# Interface mutations in a minibinder designed against a TlpA family disulfide reductase

The target is a TlpA family protein disulfide reductase from Betaproteobacteria: MPQAPLTIEPRRAHPSRRRLLAYLSASAVALPGLLQAATPGSSELPELEGTASNGQRIRLDALRGQVVLVFYWSTGCAVCRDTMRELRANLAGWKDQPFTLLGVNMDANLQDFLTYEKLVAQTVPGSPRFVSVSAFGPGFRDTMGRPEQLPGGCLIDKQGRLVERYAGRIPPATWDRIADLL

The starting design is a 69-residue minibinder: MDERRYEFIDEYRRRARRLAEAGEHAEEAREGLRLLDELQAKVERGEPAREARVALLRYELEHPEVFAR

The predicted pose of the binder on its target:
């Protein structure tokens, strides 16, 4: 049951995964220029867009001028939920700064995302500066890619450049970096 | 439900017990413990646990003093 349309049709790949066991000098196997269709992120800006629980379309390119912390999470991830409480508290301390938290919810069952967002709305003050989109909702596009494990994410500067990836709870150094970029 | 999601339950349970014994938020801590026990029992018995999970998630959001790390 294929669910990864962006990876279904490699442009020019021949399946020769068997092995080119990577003699140290064997670059001919990698075809590096042709198989790296994605330009390195230093020359192209990342894209992220999707639909929030209220139906609003969210696009990373509409957030230029803001430092954006992208946070991948799911409702079953206790560390994610605990981290989100910390994130909301930190937003309150930066209420006048050009900083946005953009969540990417990874629940494959959309109802789990919607139910949790409703619980949050009923129990804590909302903030337009912390919004999540569903990775399984309509119109989702993400060129940065989810981390191997949740939580994790990316830091995007005011010009839309990806400047850091992180894994786990937000590292203290990442918070320092956010302050430097504001 | 993913069993890995429960690896923090023991930590939450220990915290709630300490708060209840100290008298700090004791009623909230005891209710949190009851909800944790109910969810865990349903999961262990293989019973439908969605309603218990939603109740615990709501309580977690309403009472961070019991569940925060």
């Amino acid at each position: 049951m294929p669910q990864a349309p962006l990876t279904i049709e490699p442009r020019r790949a021949h399946p020769s995964r068997r092995r080119l066991l990577a003699y140290l000098s064997a670059s001919a196997v990698a075809l590096p220029g042709l198989l790296q269709a994605a330009t390195p992120g230093s020359s192209e800006l990342p894209e992220l867009e999707g639909t929030a629980s209220n139906g609003q379309r969210i696009r990373l390119d509409a957030l230029r001028g803001q430092v954006v912390l992208v946070f991948y999470w799911s409702t079953g991830c206790a560390v994610c939920r605990d981290t989100m409480r910390e994130l909301r508290a930190n937003l309150a301390g930066w209420k006048d700064q050009p900083f946005t938290l953009l969540g990417v919810n990874m629940d494959a069952n959309l109802q789990d995302f919607l139910t949790y967002e409703k619980l949050v709305a009923q129990t804590v003050p909302g903030s337009p500066r912390f919004v999540s989109v569903s990775a399984f909702g309509p119109g989702f596009r993400d060129t940065m890619g989810r981390p191997e494990q949740l939580p994790g994410g990316c830091l995007i500067d005011k010009q839309g450049r990806l400047v850091e990836r992180y894994a786990g709870r937000i590292p203290p150094a990442t918070w320092d970096r956010i302050a430097d970029l504001l | 439900m993913d069993e890995r999601r429960y690896e923090f339950i023991d930590e939450y349970r220990r915290r709630a017990r300490r708060l209840a014994e100290a008298g700090e938020h004791a009623e909230e801590a005891r209710e949190g413990l009851r909800l944790l026990d109910e969810l865990q029992a349903k999961v262990e018995r293989g019973e439908p646990a969605r309603e218990a999970r939603v109740a615990l998630l709501r309580y977690e959001l309403e009472h961070p003093e019991v569940f925060a790390r």

The target site includes a loop at Thr75 to Cys77 and a helix carrying Ala78, Arg81, Asp82 and Arg85. Another helix presents Asp112, then a largely nonpolar patch of Tyr116, Leu119, Val120 and Thr123. Every target residue discussed here is numbered above 69, so lower numbers always belong to the binder.

The starting binder engages mainly through helix 3, with Val54, Leu57, Arg58 and Leu61 against that patch, while Phe8 of helix 1 rests on target Ala78. All structures and effects on binding are computed predictions, not measurements. Each variant is made from the current lead, the best design so far, and compared with it.

## The contact faces of helices 1 and 3

The first variant changes Val54 to Ala, at a helix 3 position that lies against target Leu119. The mutation is predicted to strengthen binding, and this variant becomes the current lead. Alanine only grazes target Thr115 and Leu119, but helix 1 engages more fully: Arg5 and Arg15 form salt bridges with target Asp112 and Asp82, and Tyr12 meets Ala78. Binder Arg50 gives up its bridge to Asp112. A smaller side chain may let both helices settle against the target.

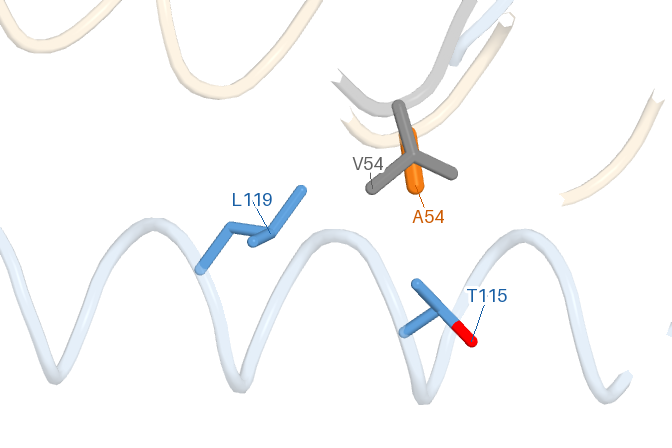
Val54 to Ala beside target Thr115 and Leu119, with the old side chain gray, the new one orange and target residues blue. Each close-up shows one of several predicted models, with close polar atoms joined by dashes; the discussion ignores those that don't recur across predictions.

The next variant combines Arg4 to Met, Glu7 to Ile and Ala68 to Val. Arg4 and Glu7 brush target Gly76 from helix 1, while Ala68, in the tail, lightly touches Asp82 and Arg85. Predicted binding weakens. Ile7 stays near Gly76, Met4 and Val68 make no lasting contact, and binder Tyr12 loses a hydrogen bond to target Arg81. That loss may contribute, but no single mutation can be blamed.

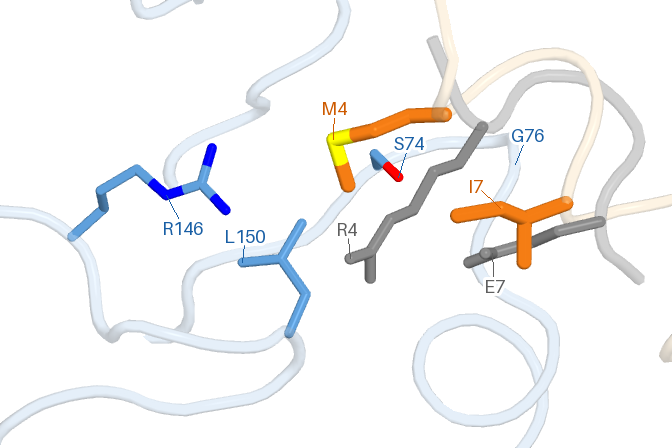
Glu7 to Ile and Arg4 to Met, with target Ser74, Gly76, Arg146 and Leu150.

Phe8 to Glu is paired with Arg69 to Ala. The phenylalanine lies on target Gly76 and Ala78, and the terminal arginine just reaches Asp82 and Arg169. Together the mutations are predicted to weaken binding greatly. Glu8 contacts target Cys77 and Ala78 and hydrogen-bonds to the Ala78 backbone, but Ala69 disengages, and binder Arg5 and Arg53 lose their salt bridges to Asp112. Placing a charge where an aromatic ring sat probably costs more than the hydrogen bond returns.

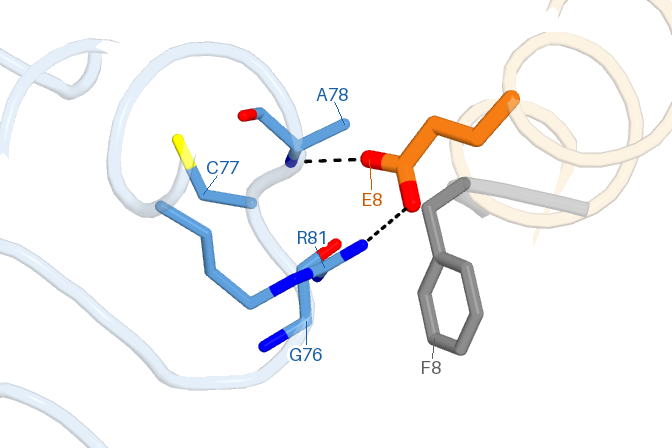
Phe8 to Glu, with target Gly76, Cys77, Ala78 and Arg81.

Phe8 to Ile and Leu57 to Ile replace the ring on target Gly76 and Ala78 and the leucine against Arg81 and Tyr116. Modelled binding is much weaker. Ile57 keeps the same partners, but Ile8 sits on Ala78 and Val79, the binder shifts, and its Tyr12 moves to target Asp82. Both replacements are nonpolar, which suggests that shape matters at one or both positions.

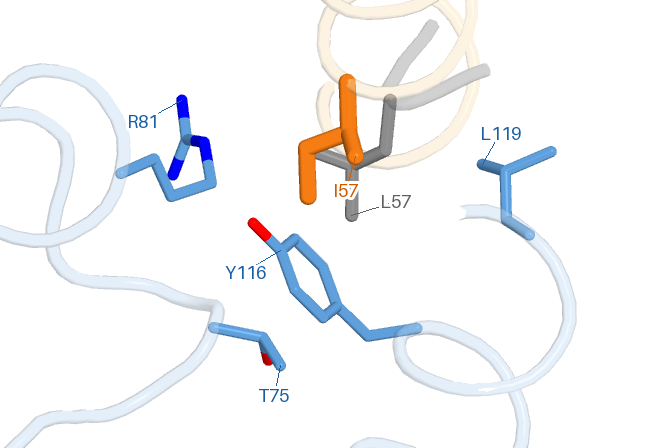
Leu57 to Ile, with target Thr75, Arg81, Tyr116 and Leu119.

## Helix 3, from target Asp112 to Thr123

Arg53 to Gly removes a side chain that lies against target Thr75, hydrogen-bonds to it and pairs with Asp112. This mutation alone is predicted to weaken binding sharply. Glycine holds no target contact, the binder repositions, and its Arg15 and Leu61 part from target Asp82 and Thr123, respectively. The arginine appears to anchor the binder between the target's loop and helix; glycine may also make helix 3 less stable.

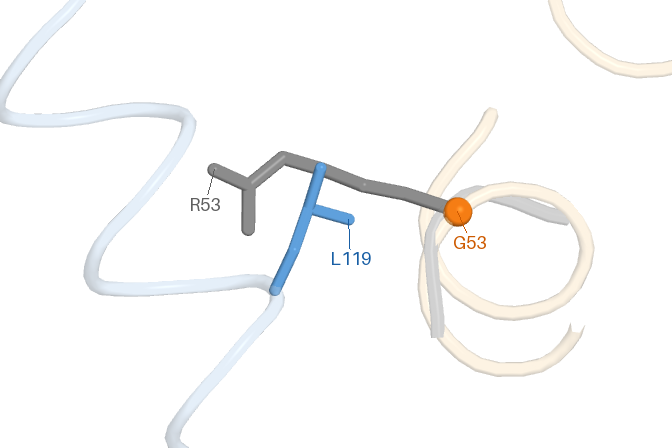
Arg53 to Gly, with target Leu119 and the old binder superimposed on the new pose.

Arg5 to Tyr comes with Ala54 to Glu. Arg5 forms a salt bridge with target Asp112, and Ala54 skims Thr115 and Leu119. The prediction is weaker binding. Tyr5 finds no stable partner, Glu54 presses on Thr115, and binder Glu11 replaces Tyr12 against target Ala78. The lost charge pair, the added bulk at position 54, or both could be responsible.

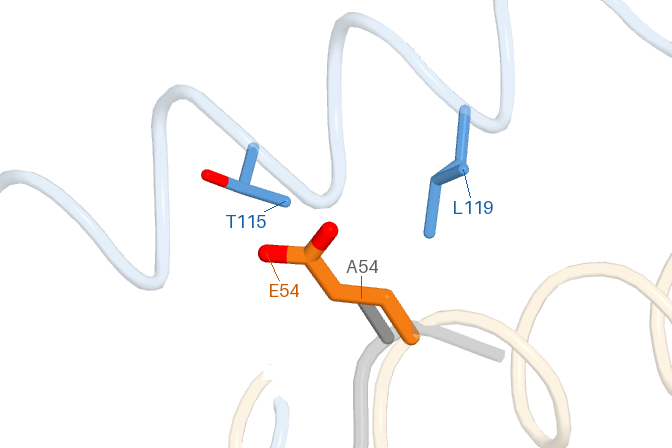
Ala54 to Glu, with target Thr115 and Leu119.

Leu61 to Ser alters the residue nestled among target Tyr116, Leu119, Val120 and Thr123. Predicted binding falls steeply. The binder can no longer be placed reliably on the target, so its new contacts are unknown. A small, polar serine presumably cannot cover the nonpolar patch as leucine does.

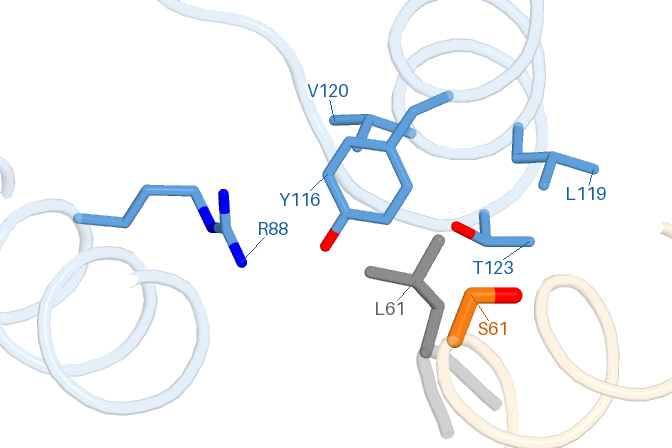
Leu61 to Ser, superimposed on the earlier design's pose, with target Arg88, Tyr116, Leu119, Val120 and Thr123.

Ala20 to Val in helix 1 and Leu56 to Phe in helix 3 change residues with no persistent target contact. The pair is predicted to strengthen binding, and both join Ala54 in the current lead. Val20 remains off the interface, Phe56 lightly touches target Arg81, and binder Phe8 gains a backbone-to-backbone hydrogen bond with Gly76. The larger side chains may adjust the binder's own packing, though their direct contacts explain little.

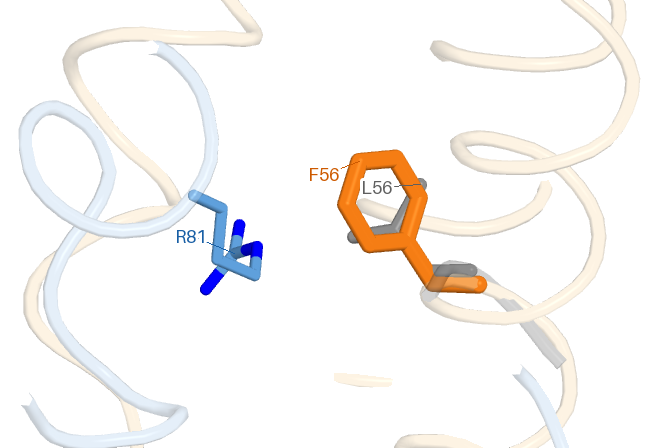
Leu56 to Phe, with target Arg81.

Leu19 to Met, Glu44 to Asp and Glu62 to Leu are made together. Of the original residues, only Glu62 reaches the target, with a glancing contact at Thr123. Computed binding strengthens, and all three mutations are carried forward. Leu62 and binder Arg58 now rest on Thr123, and Glu11 meets target Ala78, although Phe8 and Glu60 lose packing against Arg81. Met19 and Asp44 stay out of contact, so better nonpolar cover of Thr123 is a plausible cause, but it is not tested alone.

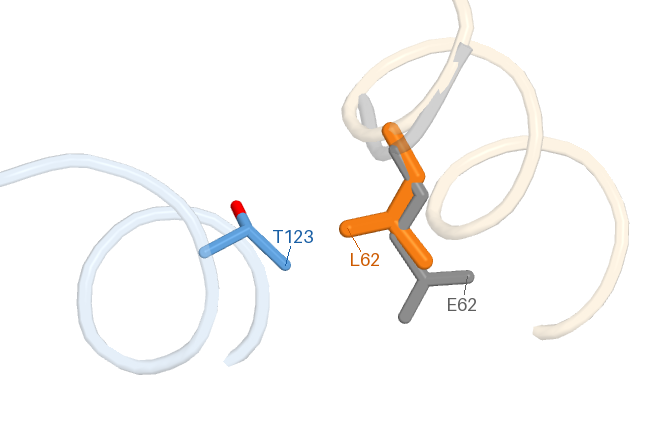
Glu62 to Leu, with target Thr123.

## The target's Gly76 loop and the binder's arginines

Phe8 to Leu changes only the residue that lies on target Gly76 and shares a backbone hydrogen bond with it. Binding is predicted to weaken substantially. Like isoleucine before it, leucine sits on Ala78 and Val79 and the binder shifts, here losing the target contacts of Arg5, Glu7 and Glu11. Glycine leaves the target backbone exposed, and a flat ring probably fits that surface better than a branched side chain.

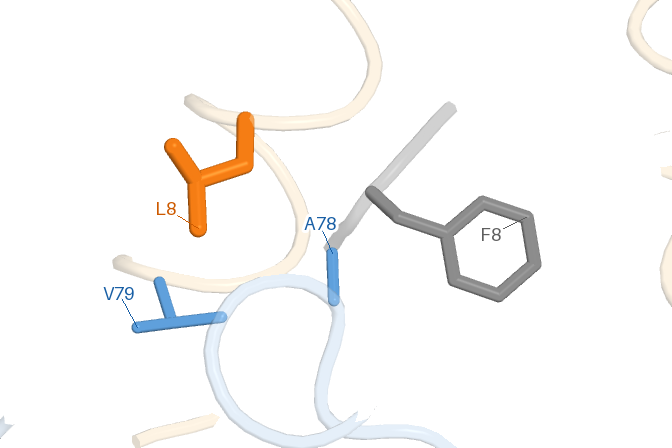
Phe8 to Leu, with target Ala78 and Val79 and the old binder superimposed on the new pose.

Another variant carries Arg53 to Glu, Pro64 to Met and Arg69 to Gln. Arg53 engages target Thr75 and Asp112, and Pro64 lies against Arg85. Arg69 touches Val79 and pairs with Asp82, close to the like-charged Arg169. The result is a large predicted loss of binding. Met64 retains the Arg85 contact, but Glu53 and Gln69 disengage, and the binder moves, taking Phe8 off Gly76. Charge reversal near Asp112 is a likely contributor, consistent with the effect of glycine at position 53.

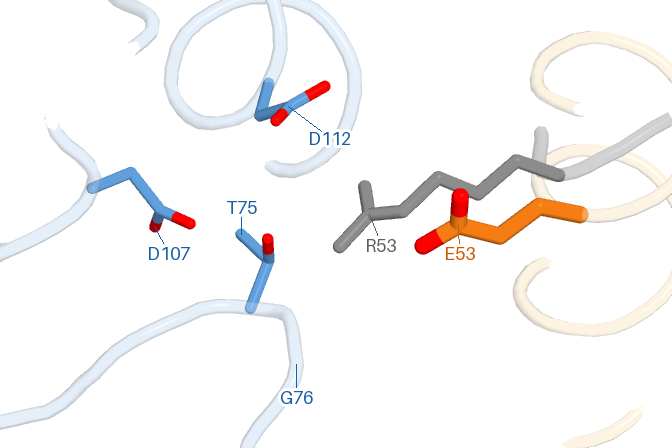
Arg53 to Glu, with target Thr75, Gly76, Asp107 and Asp112.

Arg5 to Ala and Arg58 to Ser are then combined with Pro64 to Met. Arg5 pairs with target Asp112 and Pro64 touches Arg85, while Arg58 lies across Leu119 and Thr123 and hydrogen-bonds to Gln122. These mutations are predicted to weaken binding greatly. Ala5 makes no stable contact, Ser58 keeps only Leu119, and Met64 stays on Arg85. Helix 1 also loses contacts at target Gly76 and Ala78, so the cost may be spread over both helices.

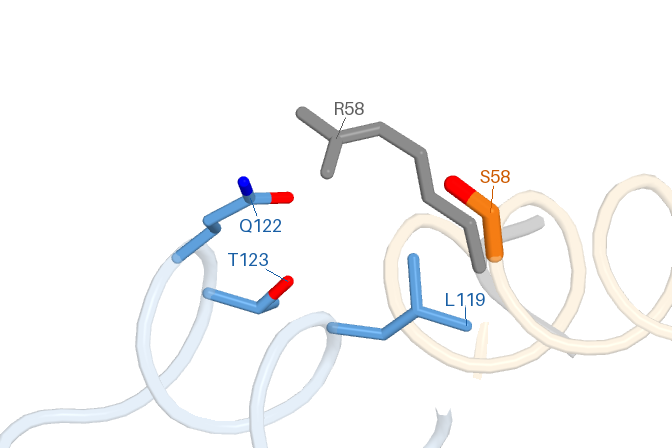
Arg58 to Ser, with target Leu119, Gln122 and Thr123.

## Contacts around target Arg81, Asp82 and Gln122

Leu57 to Phe and Glu60 to Gln both involve target Arg81, which hydrogen-bonds with Leu57 through a backbone group and forms a salt bridge with Glu60. Leu57 also contacts Tyr116. The variant is expected to bind more weakly. Phe57 spreads over target Thr75, Arg81 and Tyr116, Gln60 offers Arg81 a neutral hydrogen bond, and binder Arg58 loses its bond to Gln122. The ring may crowd the site, or the missing charge may outweigh the extra packing.

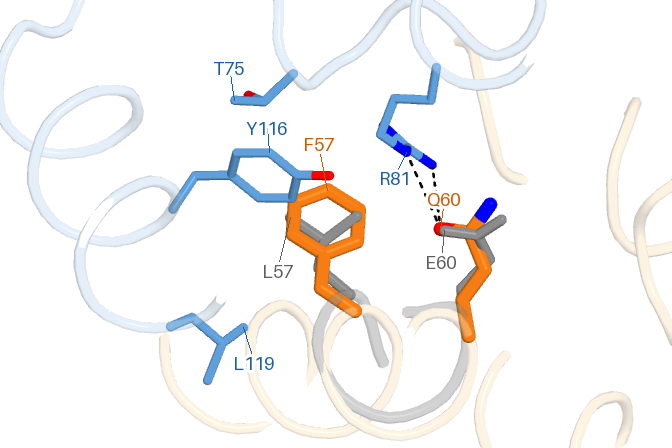
Leu57 to Phe and Glu60 to Gln, with target Thr75, Arg81, Tyr116 and Leu119.

Arg58 to Gln isolates the position that spans target Leu119, Gln122 and Thr123. Predicted binding is essentially unchanged, and the current lead keeps arginine. Glutamine still covers Leu119 and Thr123, and it hydrogen-bonds to Thr123 in place of Gln122. Reach and hydrogen bonding seem sufficient here without a positive charge.

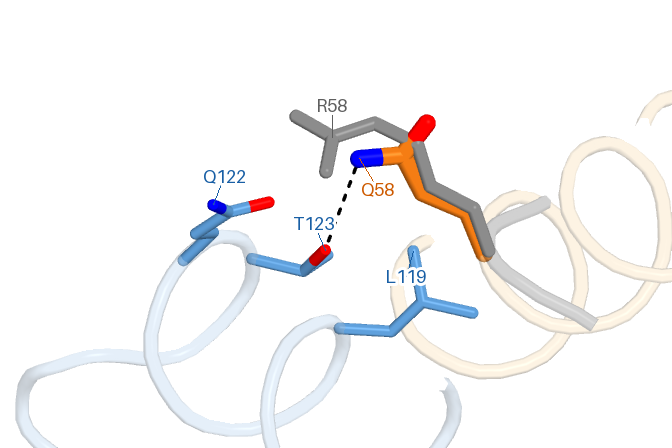
Arg58 to Gln, with target Leu119, Gln122 and Thr123.

Arg15 to Gly changes the helix 1 residue that forms a salt bridge with target Asp82. The mutation is predicted to weaken binding. Gly15 has no lasting contact, and helix 1 loses interactions with Gly76 and Ala78, although binder Arg69 gains a backbone hydrogen bond with Asp82. The salt bridge probably helps hold helix 1 in place, and glycine's flexibility may add to the loss.

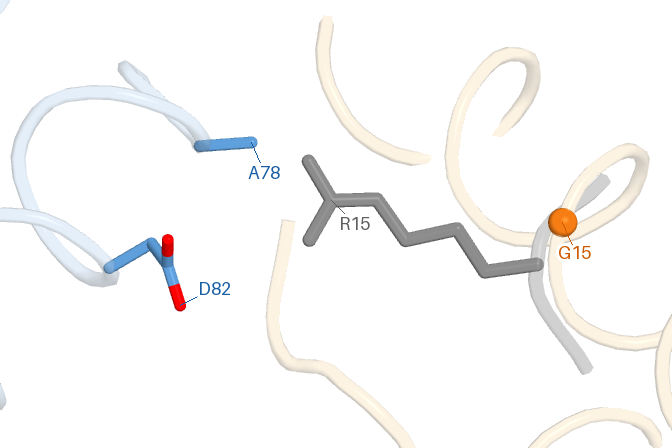
Arg15 to Gly, with target Ala78 and Asp82.

## The surface at target Thr115 and the edge of helix 1

Ala54 to Met puts a long side chain where alanine makes only light contact with target Thr115 and Leu119. Modelled binding weakens. Methionine packs against both and against Asp112, yet binder Glu7 and Phe8 come away from Gly76. Bulk here seems to gain local contact at the expense of the seating of helix 1.

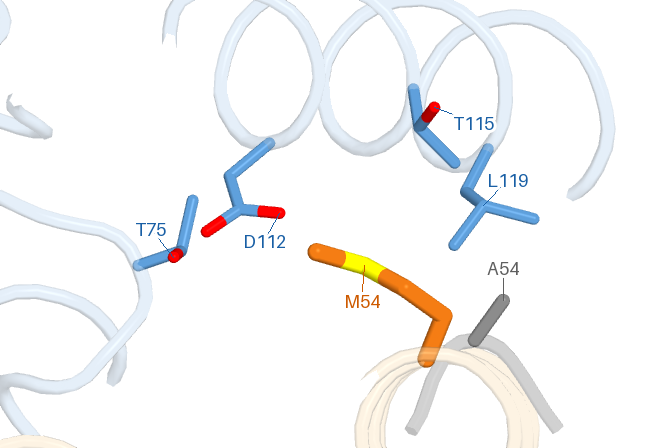
Ala54 to Met, with target Thr75, Asp112, Thr115 and Leu119.

Arg50 to Tyr accompanies Ala54 to Leu. Both original residues touch the target only lightly, Arg50 at Gln111 and Ala54 at Thr115 and Leu119. The combination is predicted to weaken binding severely. Tyr50 has no steady partner and Leu54 rests on Thr115, while binder Phe8 and Tyr12 lose their hydrogen bonds to target Gly76 and Arg81. This fits a preference for a small residue at position 54, though the tyrosine may share the blame.

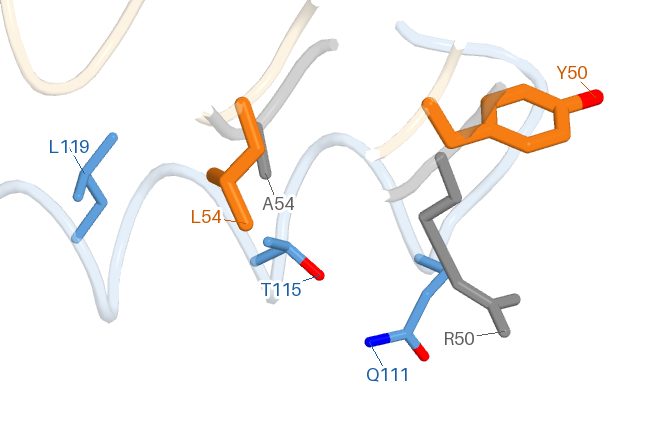
Ala54 to Leu and Arg50 to Tyr, with target Gln111, Thr115 and Leu119.

Glu7 to Trp and Glu11 to Asp alter helix 1 residues that lie against target Gly76 and Ala78, respectively. Computed binding is far weaker, and the current lead stands. Neither new side chain holds a contact, binder Phe8 leaves Gly76, and Arg5 loses its bridge to Asp112. Tryptophan may be too bulky beside the loop, and aspartate is shorter and less favorable in a helix than glutamate; their effects cannot be separated.

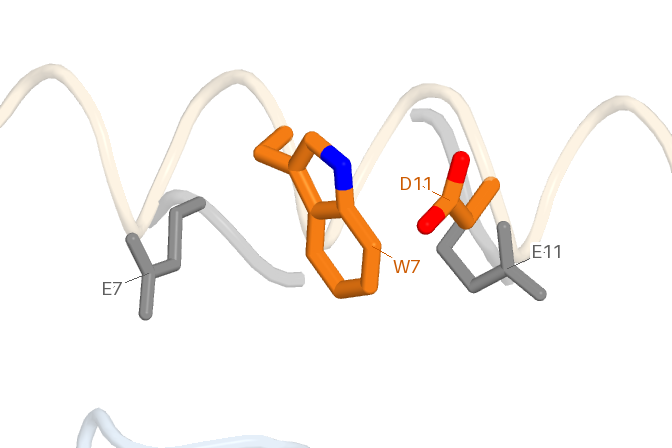
Glu7 to Trp and Glu11 to Asp, with the old binder superimposed on the new pose and no target residue near enough to show.

## The whole interface

The best design carries Leu19 to Met, Ala20 to Val, Glu44 to Asp, Val54 to Ala, Leu56 to Phe and Glu62 to Leu. Its interface is modelled with confidence, and it is predicted to bind much more strongly than the starting design.

Its sequence is: MDERRYEFIDEYRRRARRMVEAGEHAEEAREGLRLLDELQAKVDRGEPAREARAAFLRYELLHPEVFAR

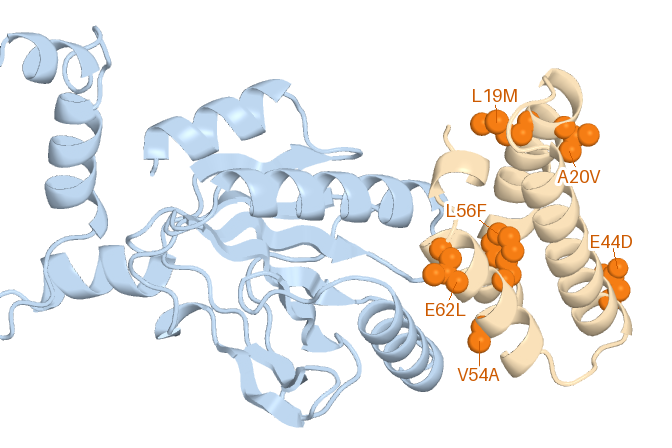
The final complex, with the target pale blue, the binder pale orange and side chains that differ from the start as orange spheres.

The predictions favor a binder that seats both helices at once. The clearest requirements are an aromatic ring at position 8 against target Gly76, arginine at 53 between Thr75 and Asp112, and a nonpolar side chain such as leucine at 61 on Tyr116, Leu119 and Val120. Position 54 does best as alanine, and Arg15 is favored opposite target Asp82.

Evidence from combined mutations is less direct. It supports keeping Arg5 and Glu60 opposite target Asp112 and Arg81, glutamates at 7 and 11, and leucine at 57, and adding Phe56 and Leu62. Position 58 accepts either arginine or glutamine. The predictions argue against aliphatic or acidic replacements for Phe8, removing or reversing the charge at 53, a small polar residue at 61, and added bulk at 54, even when that bulk makes new contacts.